The target is the XisI protein from Cyanobacteriota: MDKLIYYQNIIKKILTEYQKISVQVPVPDVDEELMFDDERSQYLWFNIGWKQGKRVKGISVYIRIKNEKIYIEEDWTEEGIATELMRLGVPASDIVLAFQPPEVRKYTDFAIV

The starting binder is a nanobody, numbered sequentially along its chain: QLQLVESGGGLVQPGGSLRLSCEASGFSSSFKRMGWYRQAPGKQRELVAFIAYYVNTKYADSVKGRFTISRDNAKNTVYLQMNSLRPEDTAIYYCAKAQPSRPPFDEDLYAYWGKGTPVTVSS

Modelled complex:
């Protein structure tokens, strides 16, 4: 199995399931959106809308694939995207916690780059 | 019964340190997304620090570099290490647990709040 295609598919599956669960408890006038670009390996789950006169725009999860490693750029999920990826067989050495400053990544089992 | 219990507050001189603890009990799921808020007299409650899974943290600008949030999952406890305390840090500090599935910065998403622990920074 092509590793890149497998990683793309499980990322989309994970984010689709999170968005599906999130919309079961809707916030009026705030949308939960997914944007997937397999050509550029960019995967985004974000919120957009208005709440009580204020603009809502925020990223729940942003993932990209570089050099066959999964870069988690933003992750505010309860269990963490890395947890789900490892459950689905992604080794920690293929995961970068990119939301951490580079100098602290060395204290984890995850890849630095 | 779902409870958040803060401790570690008190009176401290400027420049001193305190470590706040928030022990969670009664939760059937992970308490991975937790925050510390504070409320000074006559002011609105404000976010101080927030922690999500894999040490994904956010701090109010006023405390960056001085406060550190951390977690001990074995004890279901979240900590706030407060260093270089200033009089303007005087407030009641509250622990809160965010609900799953929503961004952590919206107070409407916090399902559970502790009773608070007072911190006074005074000469």
């Amino acid at each position: 199995m092509d590793k890149l295609i497998y990683y793309q598919n499980i990322i989309k599956k994970i984010l689709t399931e999170y968005q599906k669960i999130s919309v079961q408890v809707p916030v009026p006038d705030v949308d939960e959106e997914l944007m997937f670009d397999d050509e550029r390996s960019q995967y985004l789950w974000f919120n957009i809308g208005w709440k009580q006169g204020k603009r809502v725009k925020g990223i729940s999860v942003y993932i990209r694939i570089k050099n066959e490693k999964i870069y988690i750029e933003e992750d505010w999920t309860e269990e963490g995207i890395a947890t789900e990826l490892m459950r689905l067989g992604v080794p920690a050495s293929d995961i970068v916690l990119a939301f951490q400053p580079p100098e602290v990544r060395k204290y984890t089992d995850f890849a630095i780059v | 019964q779902l409870q958040l219990v803060e401790s570690g507050g008190g009176l401290v001189q400027p420049g001193g340190s305190l470590r706040l603890s928030c022990e969670a009990s009664g939760f059937s799921s992970s308490f991975k997304r937790m925050g510390w808020y504070r409320q000074a007299p006559g002011k609105q409650r404000e976010l101080v620090a927030f922690i999500a899974y894999y040490v994904n943290t956010k701090y109010a600008d006023s405390v960056k570099g001085r406060f550190t949030i951390s977690r001990d999952n074995a004890k279901n406890t979240v900590y706030l290490q407060m260093n270089s305390l200033r009089p303007e840090d005087t407030a009641i500090y509250y622990c809160a647990k965010a609900q799953p599935s929503r961004p952590p910065f919206d107070e409407d998403l916090y399902a559970y709040w502790g009773k608070g622990t007072p911190v006074t920074v005074s000469s």

All structures and binding changes here are computed predictions, and none has been measured.

## Lys32 to Gly

The binder's Lys32, in CDR1, rests against target Glu78 and hydrogen bonds to it through the backbone. Is the binder predicted to bind better with Lys32 to Gly?

No, far worse, so the starting design remains the baseline. The mutant has no reliable placement on the target. Glycine removes the side chain and may also loosen the loop.

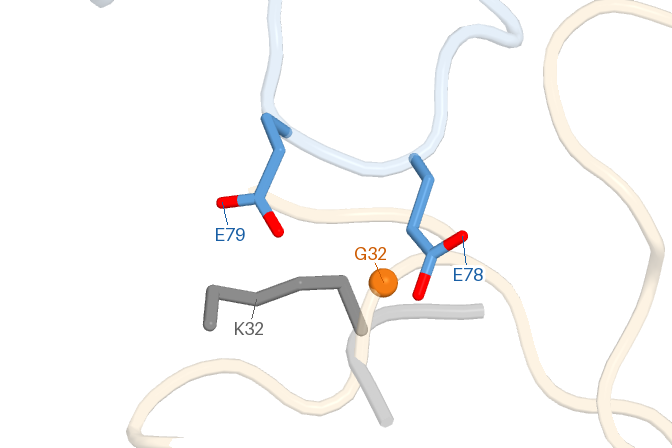
Lys32 to Gly, with the old side chain in gray, the new residue in orange, and target Glu78 and Glu79 in blue. Throughout, dashed lines are the polar contacts of just the one model drawn; a bond that most other predictions lack is treated as absent in the text.

## Arg33 to Val

Arg33 in CDR1 forms a salt bridge with target Glu78, lies against Thr77 and Glu78, and hydrogen bonds to the Trp76 backbone. Is Arg33 to Val favourable or unfavourable for predicted binding?

Strongly unfavourable, with no convincing complex. Valine is short and uncharged, so it presumably loses both polar interactions.

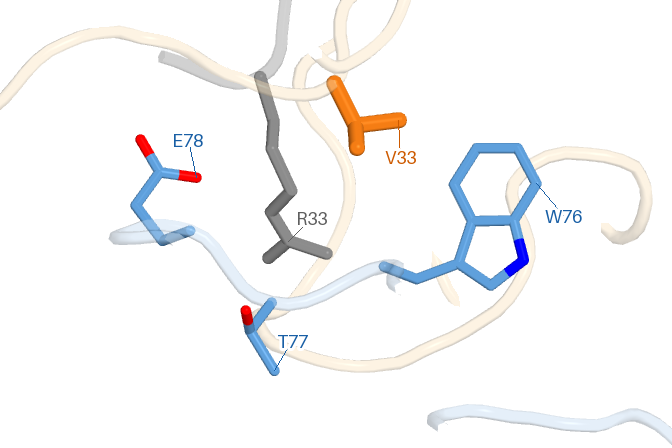
Arg33 to Val beside target Trp76, Thr77 and Glu78.

## Tyr54 to Asn

Tyr54 in CDR2 nestles among target Ala82, Leu97, Phe99 and Phe110, with a hydrogen bond to Thr83 and a backbone one to Gln100. How would Tyr54 to Asn change the modelled engagement?

It weakens engagement greatly, leaving the binder's position uncertain. A small polar amide probably cannot cover this hydrophobic patch as the ring does.

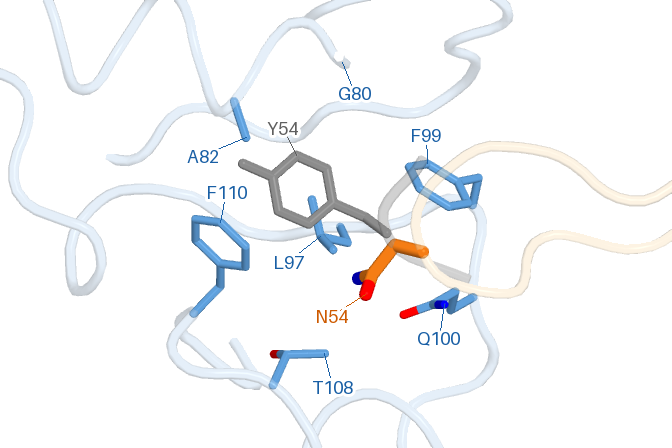
Tyr54 to Asn among target residues including Ala82, Leu97, Phe99 and Phe110.

## Arg33 to Tyr

The baseline's Arg33 reaches target Trp76, Thr77 and Glu78. Does Arg33 to Tyr improve predicted binding?

No, it is far worse, and no dependable arrangement emerges. Since both small valine and large tyrosine fall short, the position likely depends on arginine's charge and hydrogen bonding more than on bulk.

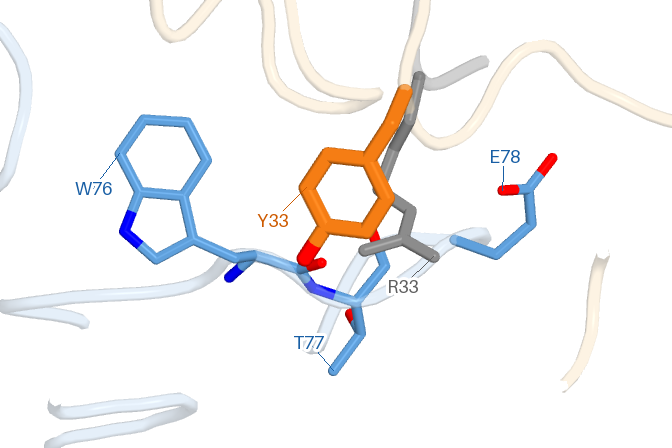
Arg33 to Tyr, laid onto the baseline's pose, with target Trp76, Thr77 and Glu78.

## Ala98 to Tyr

Ala98 in CDR3 only grazes target Glu78. Would Ala98 to Tyr be favourable or unfavourable for computed binding?

Very unfavourable. There are no trustworthy new contacts to inspect, but a large ring at the base of CDR3 may crowd its neighbours and displace the loop.

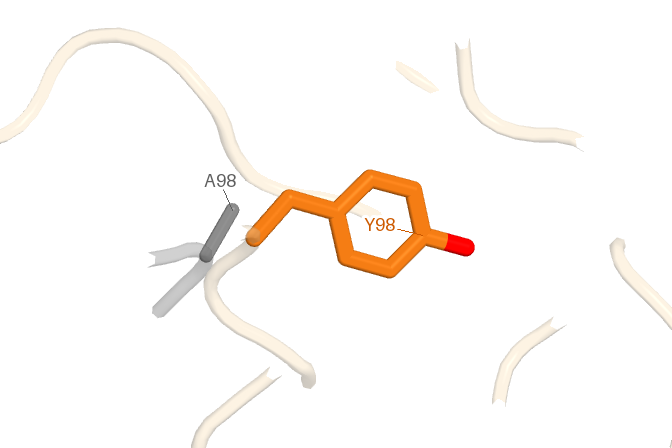
Ala98 to Tyr, with no target residue close enough to be drawn.

## Ser30 to Phe

Ser30 in CDR1 brushes target Glu78 and Glu79. What would Ser30 to Phe do to predicted engagement?

It weakens engagement, and the binder cannot be placed with confidence. A bulky hydrophobic ring is plausibly a poor neighbour for two acidic side chains.

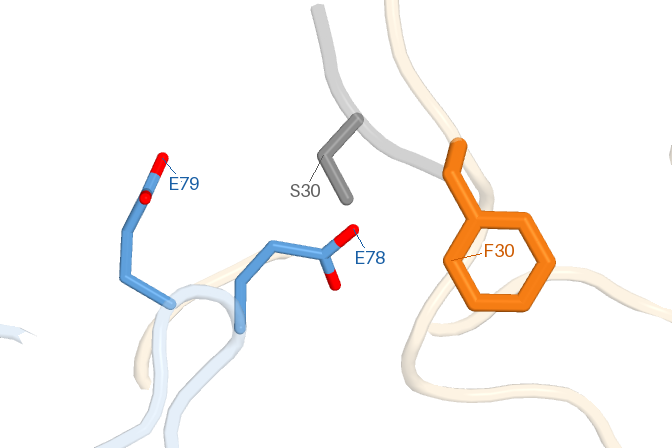
Ser30 to Phe near target Glu78 and Glu79.

## Phe50 to Met

Phe50 in CDR2 leans on target Trp76. Is the binder expected to bind better with Phe50 to Met?

No, worse, and the geometry of the complex is unclear. Methionine is still hydrophobic, but its flexible chain probably supports the tryptophan less well than a flat, rigid ring.

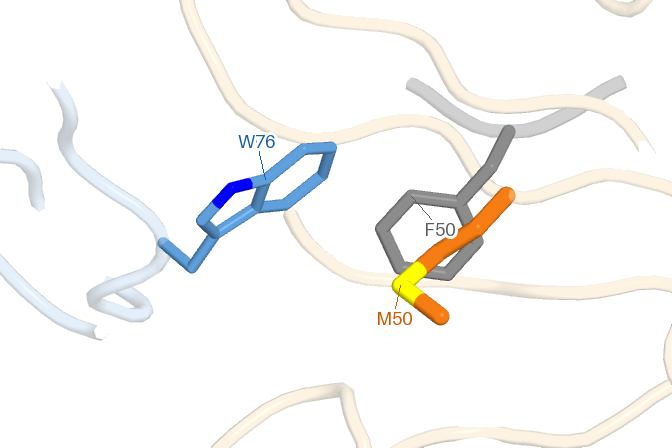
Phe50 to Met beside target Trp76.

## Ser30 to Asn

The baseline's Ser30 makes only glancing contact with target Glu78 and Glu79. Is Ser30 to Asn predicted to be favourable or unfavourable?

Neither; it looks neutral, and serine stays. Asn30 just reaches Glu78, while binder Lys32 loses its backbone hydrogen bond to that residue. A small polar side chain seems acceptable here, and that bond appears dispensable.

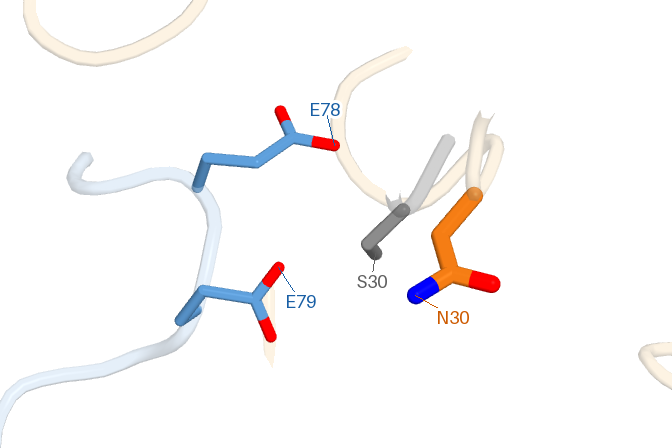
Ser30 to Asn near target Glu78 and Glu79.

## Ser30 to Tyr

How would Ser30 to Tyr, at the same binder position on the fringe of target Glu78 and Glu79, alter computed engagement?

It weakens engagement and gives no well-defined complex. Tyrosine fares like phenylalanine despite its hydroxyl, whereas asparagine is tolerated, which suggests that ring bulk is the difficulty.

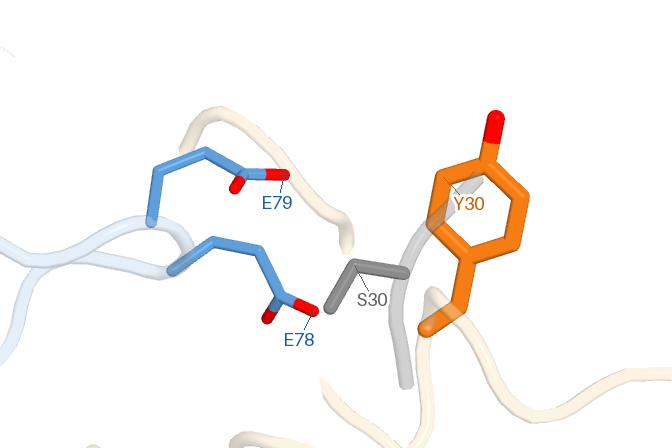
Ser30 to Tyr near target Glu78 and Glu79.

## Pro104 to Thr

Pro104 in CDR3 sits against target Trp76. Does the modelled binder bind better with Pro104 to Thr?

No, about the same, and the swap is not kept. Thr104 makes no consistent contact, but binder Pro103 now meets target Trp45 and forms a backbone hydrogen bond to Ser60. The neighbour's gains may offset the loss.

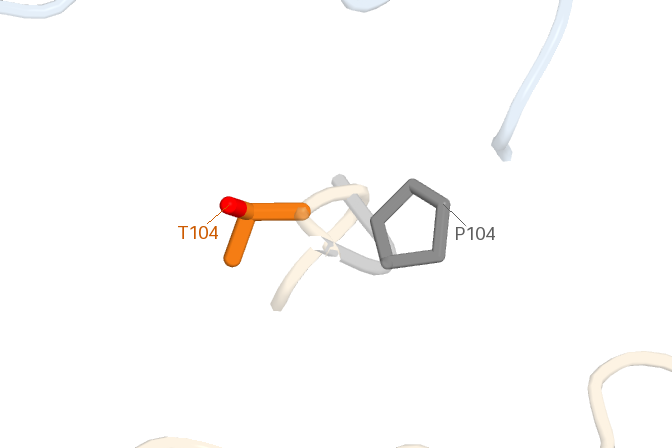
Pro104 to Thr, with the old binder laid onto the new pose and no target residue near enough to draw.

## Arg102 to Tyr

Arg102 in CDR3 hydrogen bonds to target Ser22 and the backbones of Ser22 and Val25, and forms a salt bridge with target Glu32. Is Arg102 to Tyr favourable or unfavourable for predicted binding?

Neither; it looks neutral, so the baseline stands. Tyr102 loses those interactions and merely skims target Val27. The contacts do not explain why this costs so little, though polar bonds must compete with water and can contribute less than they appear to.

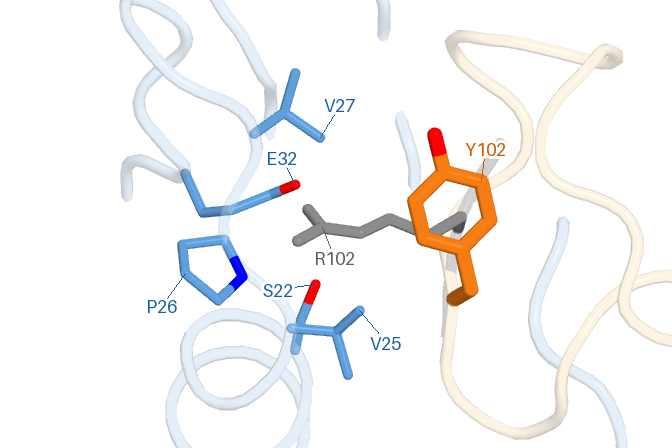
Arg102 to Tyr with target Ser22, Val25, Pro26, Val27 and Glu32.

## Tyr53 to Asn

Tyr53 in CDR2 lies across target Glu79 and Gly80. How is Tyr53 to Asn expected to affect engagement?

It weakens engagement, leaving the docking in doubt. Asparagine may be too short to cover this stretch of target loop.

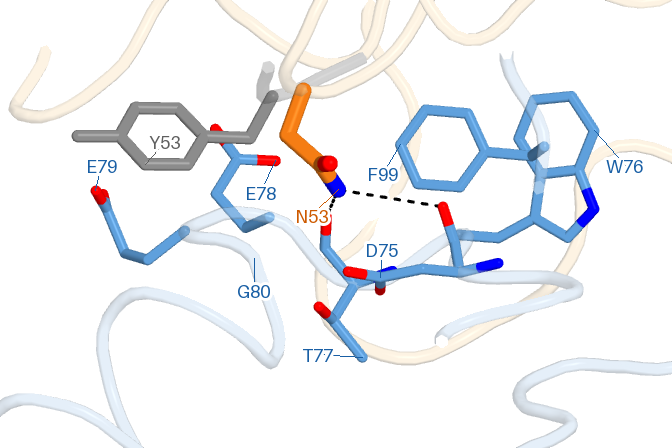
Tyr53 to Asn beside target Asp75 through Gly80 and Phe99.

## Pro104 to Trp

The baseline's Pro104 touches target Trp76. Is binding predicted to be better with Pro104 to Trp?

Yes, far better, and this mutant becomes the baseline. Trp104 also presses against Trp76. Binder Arg102 gains packing with target Val25 but gives up its salt bridge to Glu32, and binder Lys32 loses its backbone bond to target Glu78. The broad indole may fill space that proline and threonine cannot, or it may reshape CDR3; the contacts alone do not account for so large a gain.

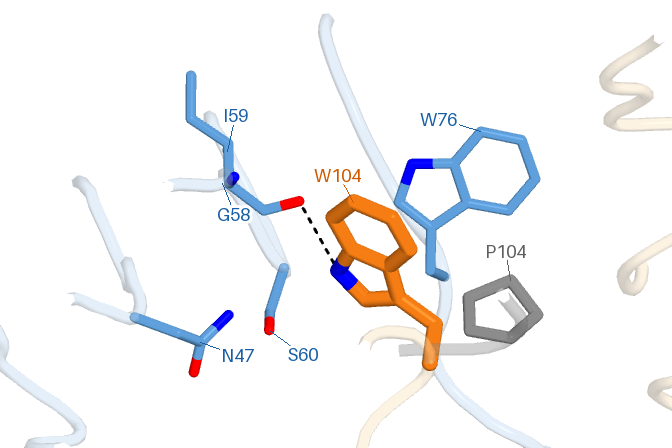
Pro104 to Trp with target Asn47, Gly58, Ile59, Ser60 and Trp76.

## Lys32 to Gly alongside Trp104

In the baseline carrying Trp104, Lys32 rests against target Glu78 and Glu79. Is Lys32 to Gly favourable or unfavourable for modelled binding in this setting?

Strongly unfavourable again, with no credible placement. The backbone hydrogen bond is already absent, so lost side-chain packing or added loop flexibility is the likelier cause.

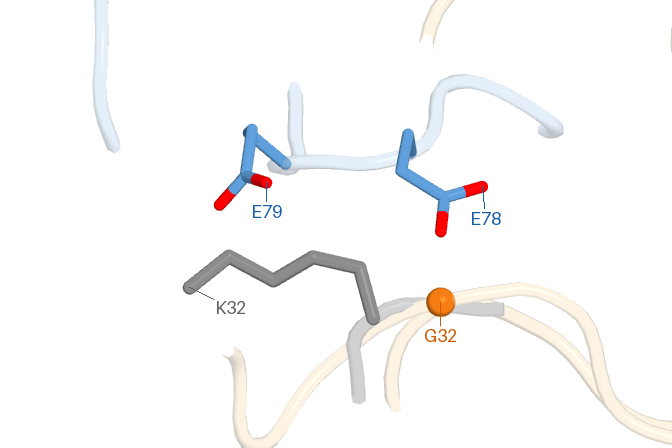
Lys32 to Gly beside target Glu78 and Glu79.

## Tyr53 to Arg

The binder's Tyr53 still covers target Glu79 and Gly80. How would Tyr53 to Arg change predicted engagement?

It strengthens engagement, and Arg53 joins Trp104 in the baseline. Arginine keeps both contacts and adds a salt bridge to Glu79 and a hydrogen bond to its backbone, although binder Tyr54 loses a bond to the backbone of target Thr83. Unlike asparagine, arginine seems long enough to replace the ring's packing while also complementing the acidic loop.

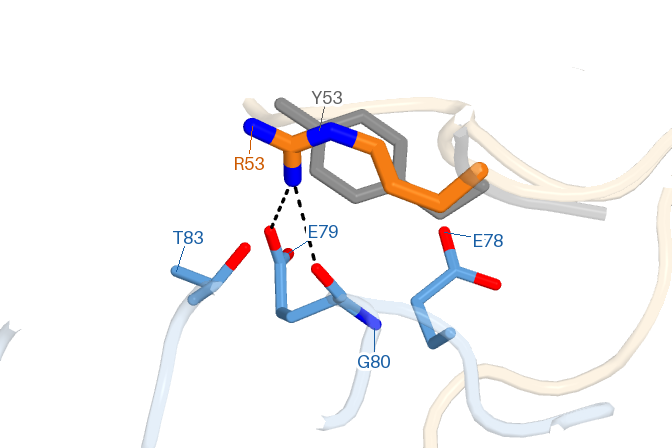
Tyr53 to Arg with target Glu78, Glu79, Gly80 and Thr83.

## Tyr54 to Ala

The binder's Tyr54 now contacts target Gly80, Ala82, Leu97, Phe99 and Phe110, and hydrogen bonds to Thr83 and, through its backbone, Gln100. Does Tyr54 to Ala improve computed binding?

No, it is far worse, and the binding mode is unresolved. Nonpolar alanine suffers as polar asparagine does, pointing to a need for the large ring and perhaps its hydroxyl.

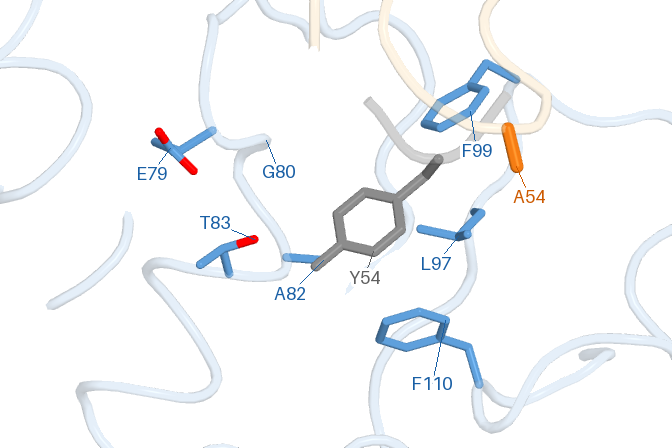
Tyr54 to Ala, laid onto the baseline's pose, with target residues including Ala82, Thr83, Leu97, Phe99 and Phe110.

## Asn56 to Ile

Asn56 in CDR2 hydrogen bonds to the backbone of target Asp75 and tucks against Trp76 and Phe99. Should Asn56 to Ile be favourable or unfavourable for predicted binding?

Highly unfavourable, with no reliable fit. Isoleucine might seem suited to aromatic neighbours, but its side chain cannot make the hydrogen bond, and its branched shape may crowd them.

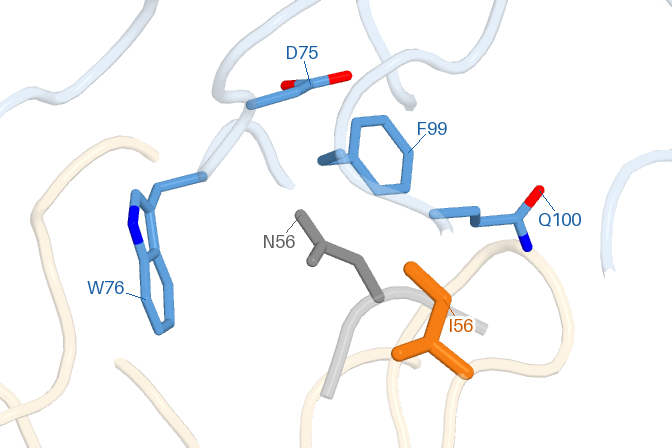
Asn56 to Ile with target Asp75, Trp76, Phe99 and Gln100.

## Lys58 to Leu

Lys58 in CDR2 runs alongside target Trp76. What effect would Lys58 to Leu have on modelled engagement?

It leaves engagement about the same, and lysine is retained. Leu58 still meets Trp76, suggesting that hydrocarbon contact matters more here than charge. Binder Trp104 regains a Trp76 contact that is missing in the baseline, while binder Pro103 loses its packing with target Trp45, Ser60 and Trp76.

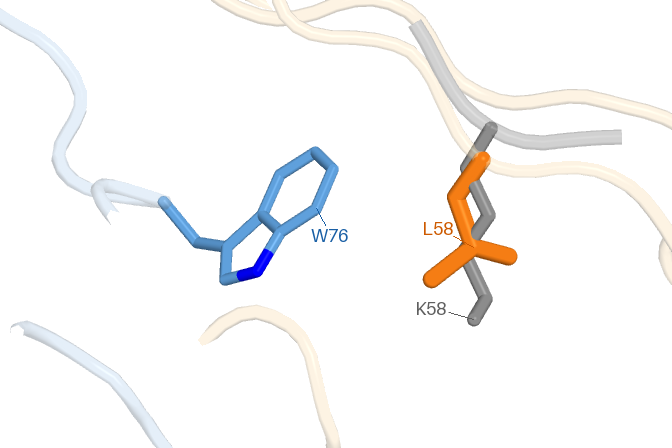
Lys58 to Leu beside target Trp76.

## What the predictions favour

The best design carries Pro104 to Trp and Tyr53 to Arg: QLQLVESGGGLVQPGGSLRLSCEASGFSSSFKRMGWYRQAPGKQRELVAFIARYVNTKYADSVKGRFTISRDNAKNTVYLQMNSLRPEDTAIYYCAKAQPSRPWFDEDLYAYWGKGTPVTVSS

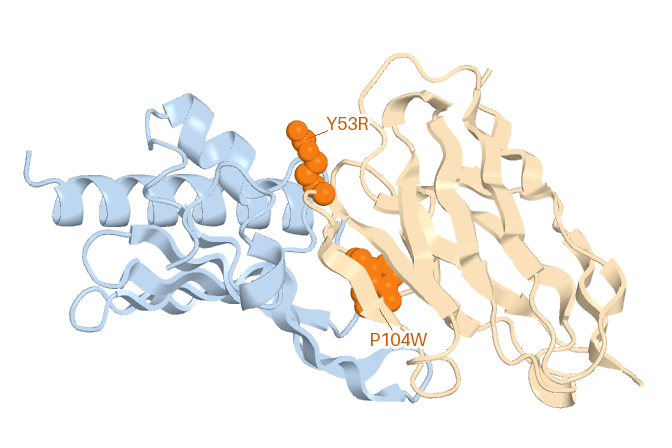
The whole final complex, with the target in pale blue, the binder in pale orange, and Arg53 and Trp104 as orange spheres.

This design is predicted to bind far better than the start, with moderate confidence in its interface. The predictions favour a binder that surrounds the target loop from Trp76 to Gly80. Long, positive side chains suit its acidic residues: binder Arg33 and Lys97 pair with Glu78, Lys32 rests against it, and Arg53 pairs with Glu79. Around target Trp76, the preferred binder residues are aromatic Phe50 and hydrogen-bonding Asn56, while binder Tyr54 covers the adjoining hydrophobic patch. Tryptophan is strongly favoured at binder position 104, although its direct contact with Trp76 comes and goes.

The binder tolerates Asn30, Leu58 and Tyr102 without gain. The predictions argue against bulky rings at its positions 30 and 98, glycine at 32, losing the charge at 33, trading the ring at 50 for a flexible chain, shortening 53 or 54, and replacing the amide at 56 with a branched hydrocarbon.